# Minibinder mutations against a DUF306 domain-containing protein

The target was a DUF306 domain-containing protein from Actinosynnema sp. ALI-1.44.

Target sequence: MRTHVMDGRVFVSTAVTKDGAPFALVPGSRVKLDFTRPGKLRLSADCNILGGDVDVSDGRITVSVMGMTLKGCSEELTAQDEWLAAVLTARPFWELSGPRLRISTDEVAIEFTEDVA

Starting minibinder sequence: RRTTVVLHYPGGDEESFREYVRRFAKENAKKLGVSEEELIDIIEDFYEEEIKEILERGEDFAFKVTSN

The two are predicted to dock like this:
């Protein structure tokens, strides 16, 4: 049974925009969205791993209950993890075209390319 | 309304971790708006890739759960 069009796929960020302008992640960081477990989303930027049960049916990504590891990392990386959590819990819109995924809120857009294995 | 709870496991083997998670879920699932089993599943989904390695090193572990 199919659950949604992103099911079984992994996406890695190629660009982040904040308030309409290019935004740089902490050096070495990339946002990764992992849909390989049915009905679940696992994600990261660098330090911690986040995730939960996911619904994508409204044109929005919804993770009503988000788990996150709390590894001790730099303040920069910790702030980035909290930023990623905030983006995803704001129920961002998504658009998928072939291997390209874009998610967006009023303030942030993240563009991804599918990571084929 | 956003609710956040933090699990802090002081370390131990897999059996004691699972017992700790069950107790955590019993105490916190209602305020997160999920069932105990759902909360256990959320936490245990991280076990194989993230939590197991930390426990094998004998380290304490912290995890945050946020509902929206």
């Amino acid at each position: 049974m199919r659950t949604h069009v992103m099911d079984g796929r992994v996406f890695v960020s190629t660009a982040v925009t904040k308030d309409g302008a290019p935004f740089a992640l902490v050096p070495g960081s990339r946002v990764k969205l992992d849909f390989t477990r049915p009905g679940k989303l696992r994600l990261s930027a660098d330090c911690n791993i986040l995730g939960g049960d996911v619904d994508v049916s409204d044109g929005r990504i919804t993770v009503s209950v988000m788990g996150m590891t709390l590894k001790g990392c730099s303040e920069e990386l910790t702030a980035q993890d909290e930023w990623l959590a905030a983006v995803l819990t704001a129920r961002p819109f998504w658009e998928l075209s072939g291997p390209r995924l874009r998610i967006s809120t009023d303030e942030v857009a993240i563009e991804f390319t599918e990571d084929v294995a | 309304r956003r609710t956040t709870v933090v699990l802090h496991y002081p370390g131990g083997d897999e059996e004691s971790f699972r017992e700790y998670v069950r107790r955590f879920a019993k105490e916190n699932a209602k305020k997160l708006g999920v069932s105990e089993e759902e909360l256990i599943d959320i936490i245990e989904d991280f076990y194989e890739e993230e939590i197991k390695e930390i426990l094998e090193r004998g380290e304490d572990f912290a995890f945050k759960v946020t509902s929206n």

All structures and mutation effects here were inferred by computation rather than measured.

## Round 1: K64G

The first mutation was K64G. It was predicted to leave binding about the same, so the starting design remained the incumbent. On the binder's second strand, K64 had packed against target L70 and formed a salt bridge with target E82. Glycine lost both contacts but kept the backbone hydrogen bond to target M68. Binder R2 and V6 gained packing against target A86 and L70, respectively, which may have offset the loss.

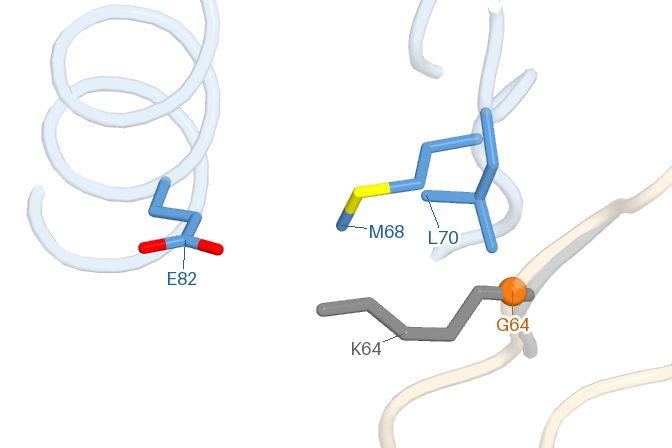
K64G beside target M68, L70 and E82, with the old side chain in gray, the new one in orange and target residues in blue. These views use one predicted model apiece and draw its polar contacts as dashes; the discussion ignores those that don't recur across predictions.

## Round 2: Y47P and K64R

Once Y47P and K64R were in the sequence, predicted affinity rose, and this design became the incumbent. In the loop before the binder's third helix, Y47 had made no steady contact, whereas proline packed against target R42 and I49. R64 kept all of lysine's interactions, including the salt bridge to target E82. Binder E50 also gained a salt bridge to target K71, and binder F61 met target T69. Proline may have stiffened the loop, but neither mutation was tested alone.

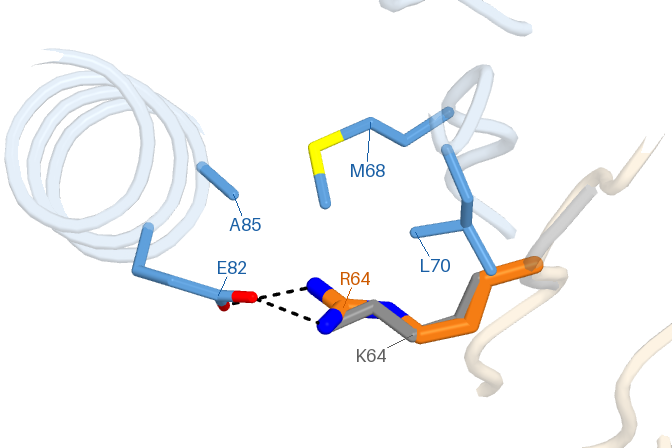
K64R with target M68, L70, E82 and A85.

## Round 3: I54Y and N68K

With I54Y and N68K in place, predicted binding was weaker than for the incumbent, and both were dropped. On the binder's third helix, tyrosine kept isoleucine's packing against target K71 and added a hydrogen bond to its backbone. At the binder's C-terminus, lysine retained the backbone bond to target S64 but shifted its packing from target T89 to S64. Either mutation could have been responsible.

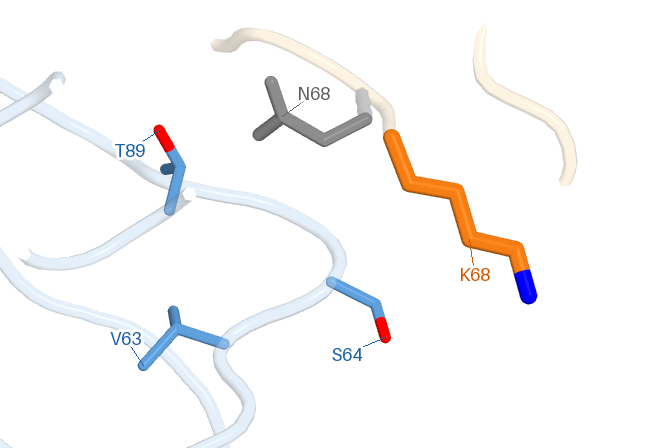
N68K with target V63, S64 and T89.

## Round 4: T66V

Next came T66V. It was predicted to hurt binding and was not kept. Both residues, on the binder's second strand, made the same backbone hydrogen bond to target M66. Elsewhere, binder D45 gained a salt bridge to target R42, binder V34 touched target V65, and binder E38 approached the like-charged target D53. Valine resembles threonine in shape, so the missing hydroxyl may have mattered, though the contacts gave no clear explanation.

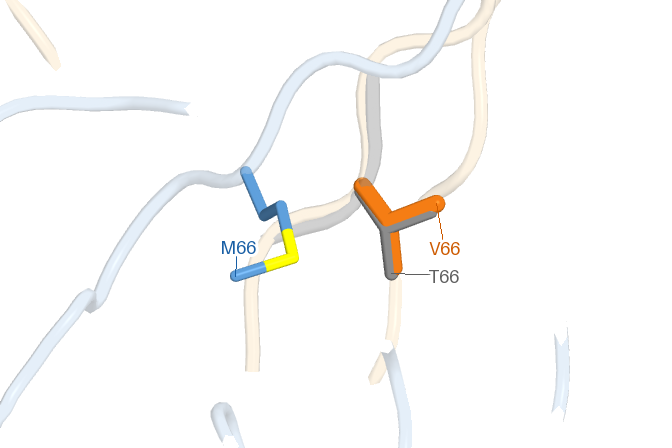
T66V with target M66.

## Round 5: F61N

Once F61N was introduced, predicted affinity was essentially unchanged, and the incumbent stayed. F61, early in the binder's second strand, had rested on target T69, while asparagine only grazed target L70. The salt bridge from binder E50 to target K71 disappeared, but binder I42 and R64 gained packing on target D53 and M68, respectively. The phenyl ring appeared dispensable.

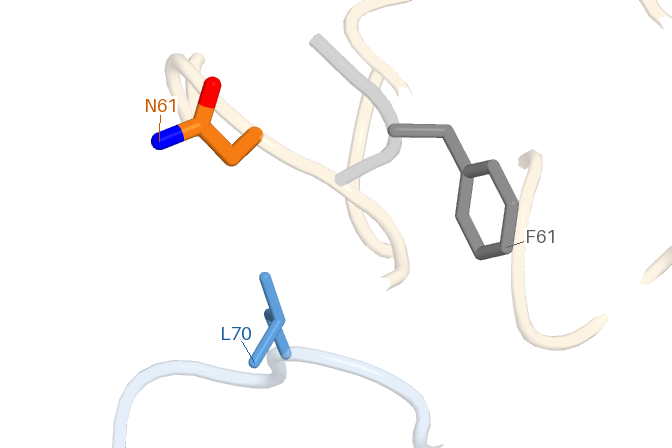
F61N near target L70, with the old binder laid onto the new pose.

## Round 6: S67G

With S67G in place, modelled binding was weaker than the incumbent's, so serine was retained. Both residues, at the end of the binder's second strand, only brushed target S64 and V65. However, neighboring binder N68 lost its backbone hydrogen bond to target S64. Glycine's flexibility may have frayed the end of the strand.

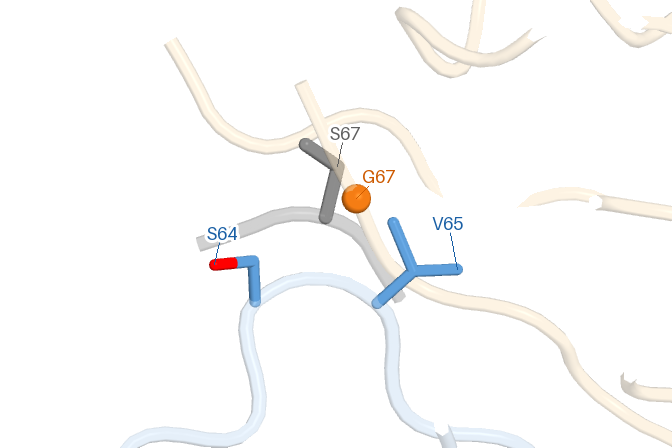
S67G with target S64 and V65.

## Round 7: R64Y

This round tested R64Y. It was predicted to hurt binding severely and was rejected. Tyrosine packed against target M68 and A85, giving up arginine's backbone bond to M68, packing on target L70 and salt bridge to target E82. Binder A62 also lost its backbone bond to target L70. Since glycine had been tolerated here without a salt bridge, the likelier problem was a bulky ring disrupting the pairing of the strands.

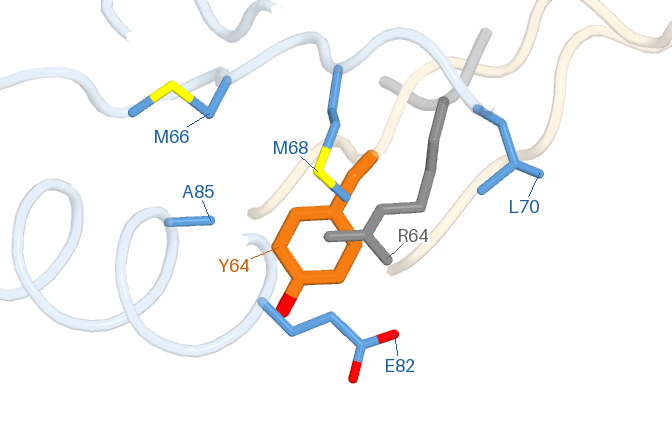
R64Y with target M66, M68, L70, E82 and A85.

## Round 8: V34L

Once V34L was in the sequence, computed affinity stayed about level, and the mutation was not carried forward. In a binder loop, valine had scarcely reached target V65, and the longer leucine packed against it. This extra hydrophobic contact apparently added little.

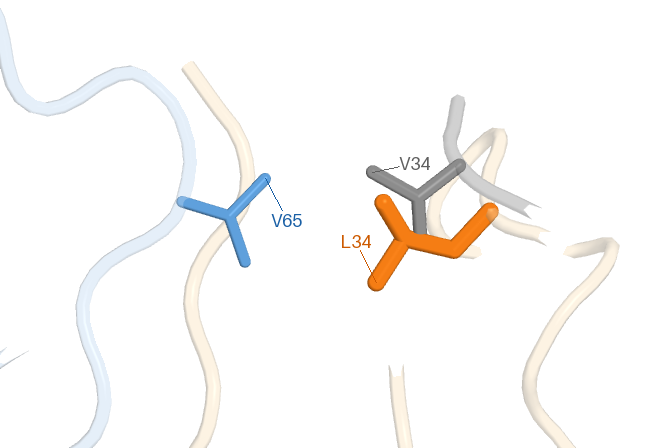
V34L with target V65.

## Round 9: F63R

With F63R in place, predicted binding was far weaker than for the incumbent, which was kept. From the binder's second strand, F63 had covered target G67, M68 and T69, but arginine reached only T69. Binder P47 lost its packing on target R42, and binder E50 its salt bridge to target K71. A charged side chain probably suited this largely nonpolar patch poorly.

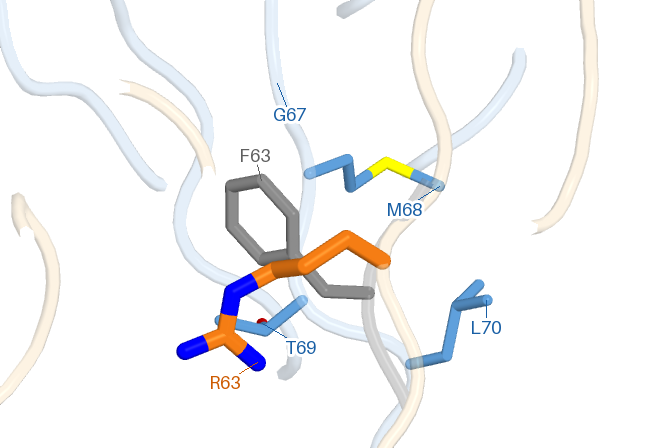
F63R with target G67, M68, T69 and L70.

## Round 10: F61Y

The next mutation was F61Y. It was predicted to help binding and gave a new incumbent. Tyrosine packed against target T69 just as phenylalanine had, and the only other change brought binder E38 near the like-charged target D53. The hydroxyl may have suited the edge of the interface, but the contacts did not explain the gain.

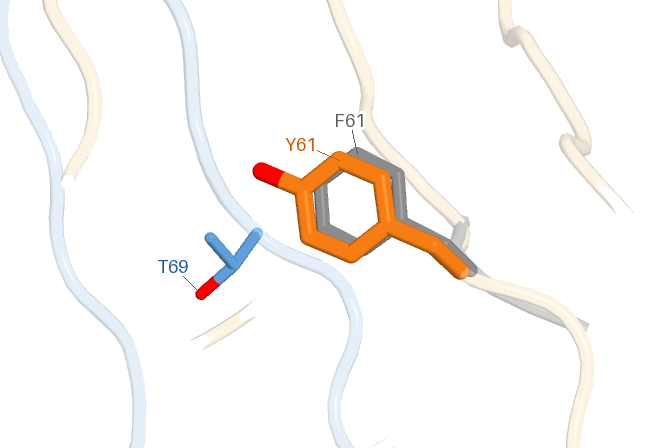
F61Y with target T69.

## Round 11: D13N and A62T

Once D13N and A62T were introduced, predicted affinity fell, and the pair was dropped. Binder loop position 13 made no steady contact with either side chain. On the second strand, threonine preserved alanine's backbone bond and packing with target L70. Binder E38 moved away from target D53, easing a like-charge pairing, so nothing at the interface accounted for the decline.

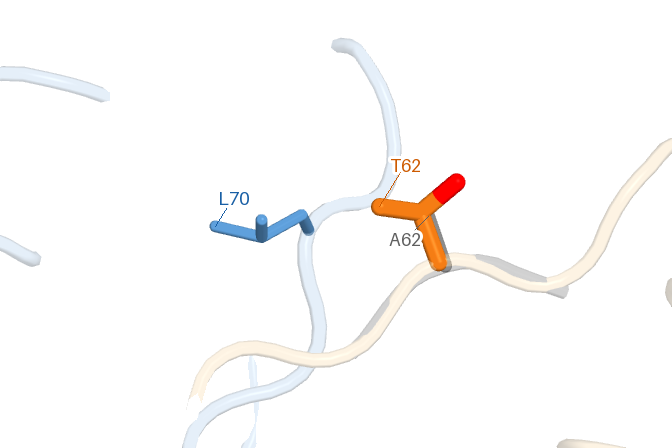
A62T with target L70.

## Round 12: H8S, A62T, F63L and S67A

With H8S, A62T, F63L and S67A in place, predicted binding was stronger than for the incumbent, and all four were carried forward. Position 8, on the binder's first strand, had no steady contact before or after. T62 kept the backbone bond and packing with target L70, L63 covered target G67, M68 and T69 as phenylalanine had, and A67 still only skimmed target S64 and V65. Binder I42 gained packing on target D53, while binder N68 lost it on target T89.

No single mutation could be credited. Still, position 63 evidently did not need an aromatic ring, and A62T had now appeared in both a losing and a winning combination.

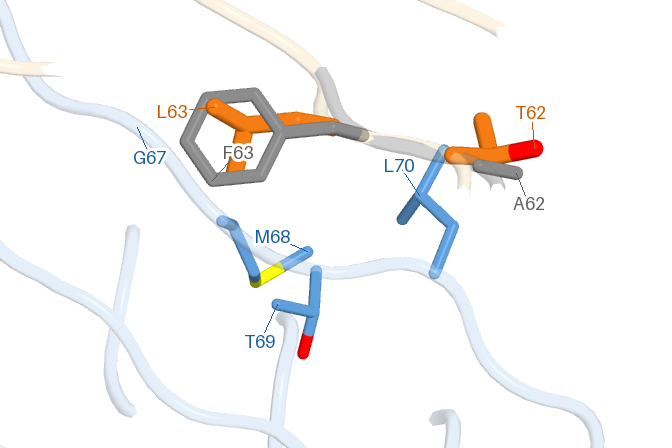
F63L and A62T with target G67, M68, T69 and L70.

## Round 13: E53R

This round tried E53R. It was predicted to make no real difference to binding, and the incumbent stood. Neither side chain at this position on the binder's third helix made steady contact with the target, which probably explained why reversing the charge was tolerated.

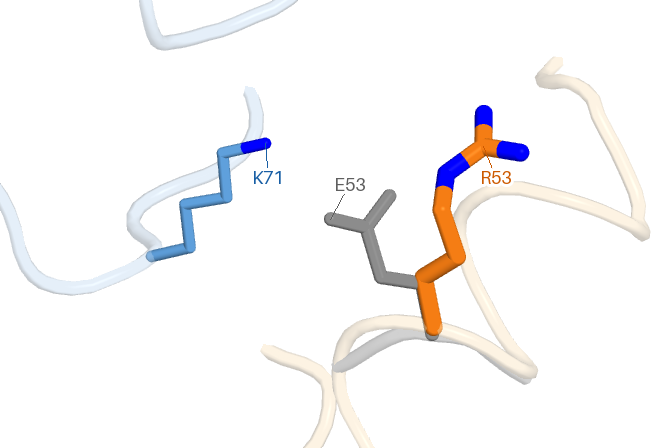
E53R with target K71.

## Round 14: F46M, E50D, R57K and T62L

Once F46M, E50D, R57K and T62L were in the sequence, predicted affinity was far lower, and none was kept. Binder loop residue F46 had spanned target I49, L50, G51, G67 and T69, whereas methionine touched only G67. On the third helix, the shorter D50 lost glutamate's packing on target I49 and salt bridge to target K71, and K57 lost arginine's hydrogen bond to the backbone of target G72. L62 still packed on target L70 but no longer bonded to its backbone. Every site lost something, so the cost could not be apportioned.

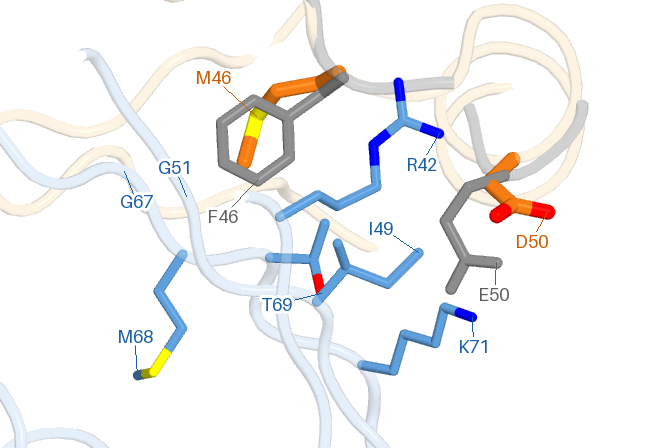
F46M and E50D with target R42, I49, G51, G67, M68, T69 and K71.

## Round 15: P47Y, E50V, R57W and R64K

With P47Y, E50V, R57W and R64K in place, modelled binding was much weaker than the incumbent's, and the set was rejected. Binder Y47 lacked proline's packing on target R42 and I49. V50 still touched target I49 but could not form a salt bridge with target K71, and W57 lost the bond to target G72. K64 kept its contacts with target M68 and L70 but not E82. Binder I54 and Y61 also lost their packing, suggesting that the region around target T69 to G72 had loosened.

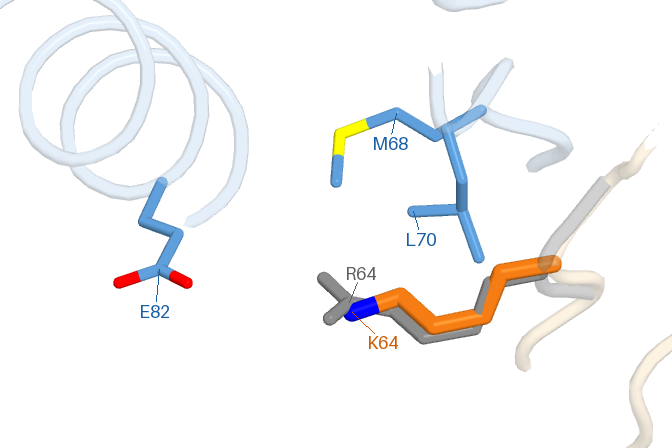
R64K with target M68, L70 and E82.

## Round 16: D45E, E59D, R64A and V65Q

Next came D45E, E59D, R64A and V65Q. Together they were predicted to hurt binding badly and were discarded. The binder could no longer be placed reliably, so only the old contacts were informative. D45, on its second helix, had packed against target R37 and K40, formed a salt bridge with R37 and made a backbone hydrogen bond to target R42. Loop residue E59 had bonded to the backbone of target G72, R64 had engaged target M68, L70 and E82, and binder V65 had lightly touched target V65 to G67. The cause could not be isolated.

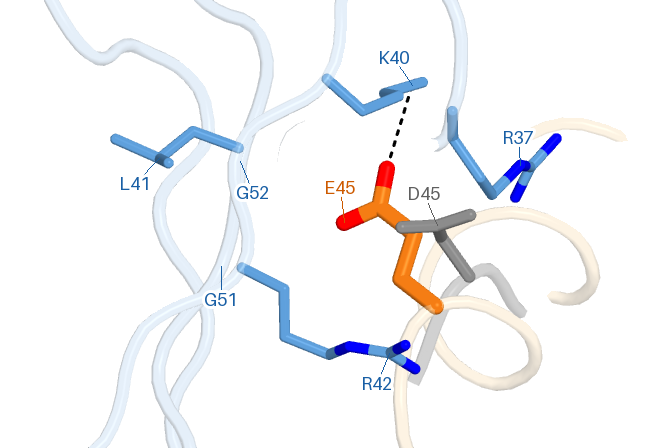
D45E with target R37, K40, L41, R42, G51 and G52.

## Round 17: Y61R

Once Y61R was introduced, predicted affinity dropped, so tyrosine stayed. Arginine packed on target L70 instead of T69, and binder T62 lost its own packing on L70. Because asparagine had been tolerated here in an earlier design, losing the ring seemed an incomplete explanation. Arginine's length, or its positive charge near target K71, may have contributed.

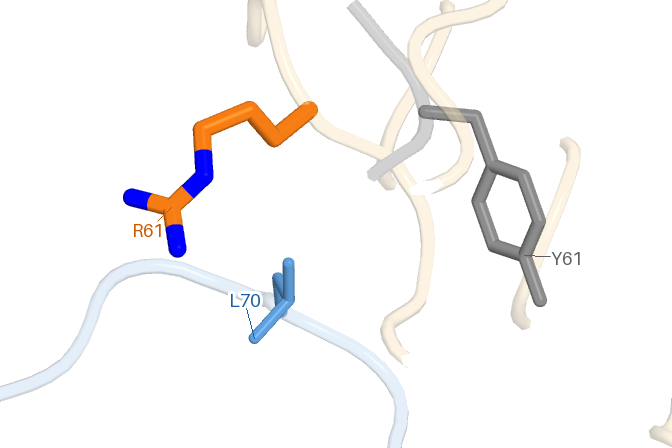
Y61R near target L70, with the old binder laid onto the new pose.

## Round 18: F46Y and R64M

With F46Y and R64M in place, predicted binding was far weaker than for the incumbent, and both were rejected. No dependable arrangement of the complex emerged. Tyrosine added a hydroxyl where binder F46 had lain across target I49 to G51, G67 and T69, a patch that may have had little room for it. Methionine removed the charge that had paired with target E82. Their effects could not be separated.

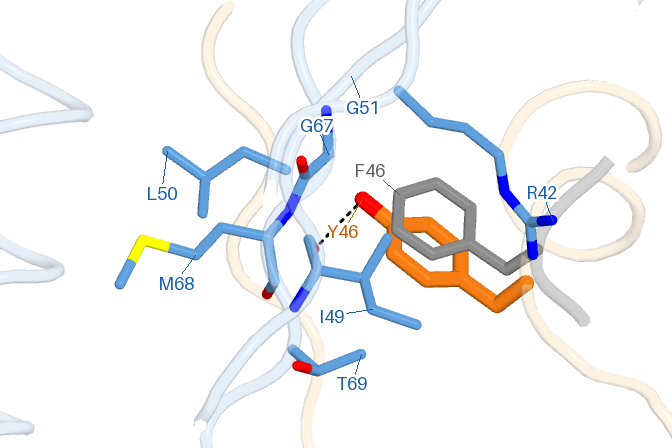
F46Y with target R42, I49, L50, G51, G67, M68 and T69.

## Round 19: I54T

This round tested I54T. It was predicted to leave binding roughly unchanged and was not adopted. Isoleucine on the binder's third helix had packed against target K71, while the smaller threonine made no steady contact. That packing therefore seemed to contribute little.

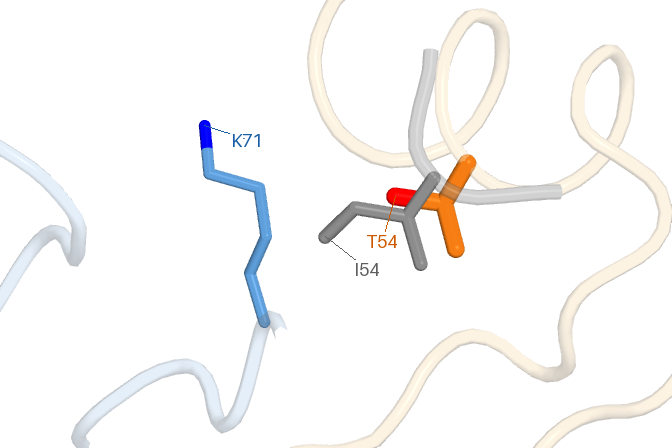
I54T with target K71.

## The final design

The best design came from round 12 and carried H8S, Y47P, F61Y, A62T, F63L, K64R and S67A. Its interface was modelled with confidence, and it was predicted to bind far better than the start.

Final sequence: RRTTVVLSYPGGDEESFREYVRRFAKENAKKLGVSEEELIDIIEDFPEEEIKEILERGEDYTLRVTAN

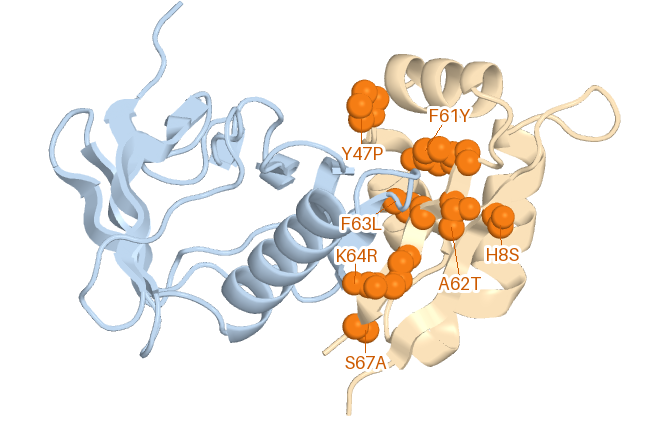
The final complex, with the target in pale blue, the binder in pale orange and side chains that differ from the start as orange spheres.

## What the target wanted from a binder

The predictions favored a binder strand paired along the target's own, with backbone hydrogen bonds from binder positions 62, 64, 66 and 68 to target L70, M68, M66 and S64, respectively. Along that strand, they favored tyrosine at 61, a hydrophobic leucine or phenylalanine at 63, and threonine over valine at 66. Arginine at 64 reached target E82, although glycine had matched lysine there in the starting design.

Beside the strand, the favored designs placed binder F46 over target I49 to G51 and binder P47 against target R42 and I49. Acidic binder residues D41, D45 and E50 paired with target K40, R37 and K71, respectively, while binder R57 and E59 bonded to the backbone of target G72. Support for these choices was less direct, since they were changed only in combinations or not at all. Binder positions 34, 53 and 54 tolerated the single mutations tried.

The predictions argued against arginine at binder positions 61 or 63, tyrosine at 64 and glycine at 67. More generally, they disfavored changes that broke the backbone pairing or uncovered the target's G67 to T69 surface.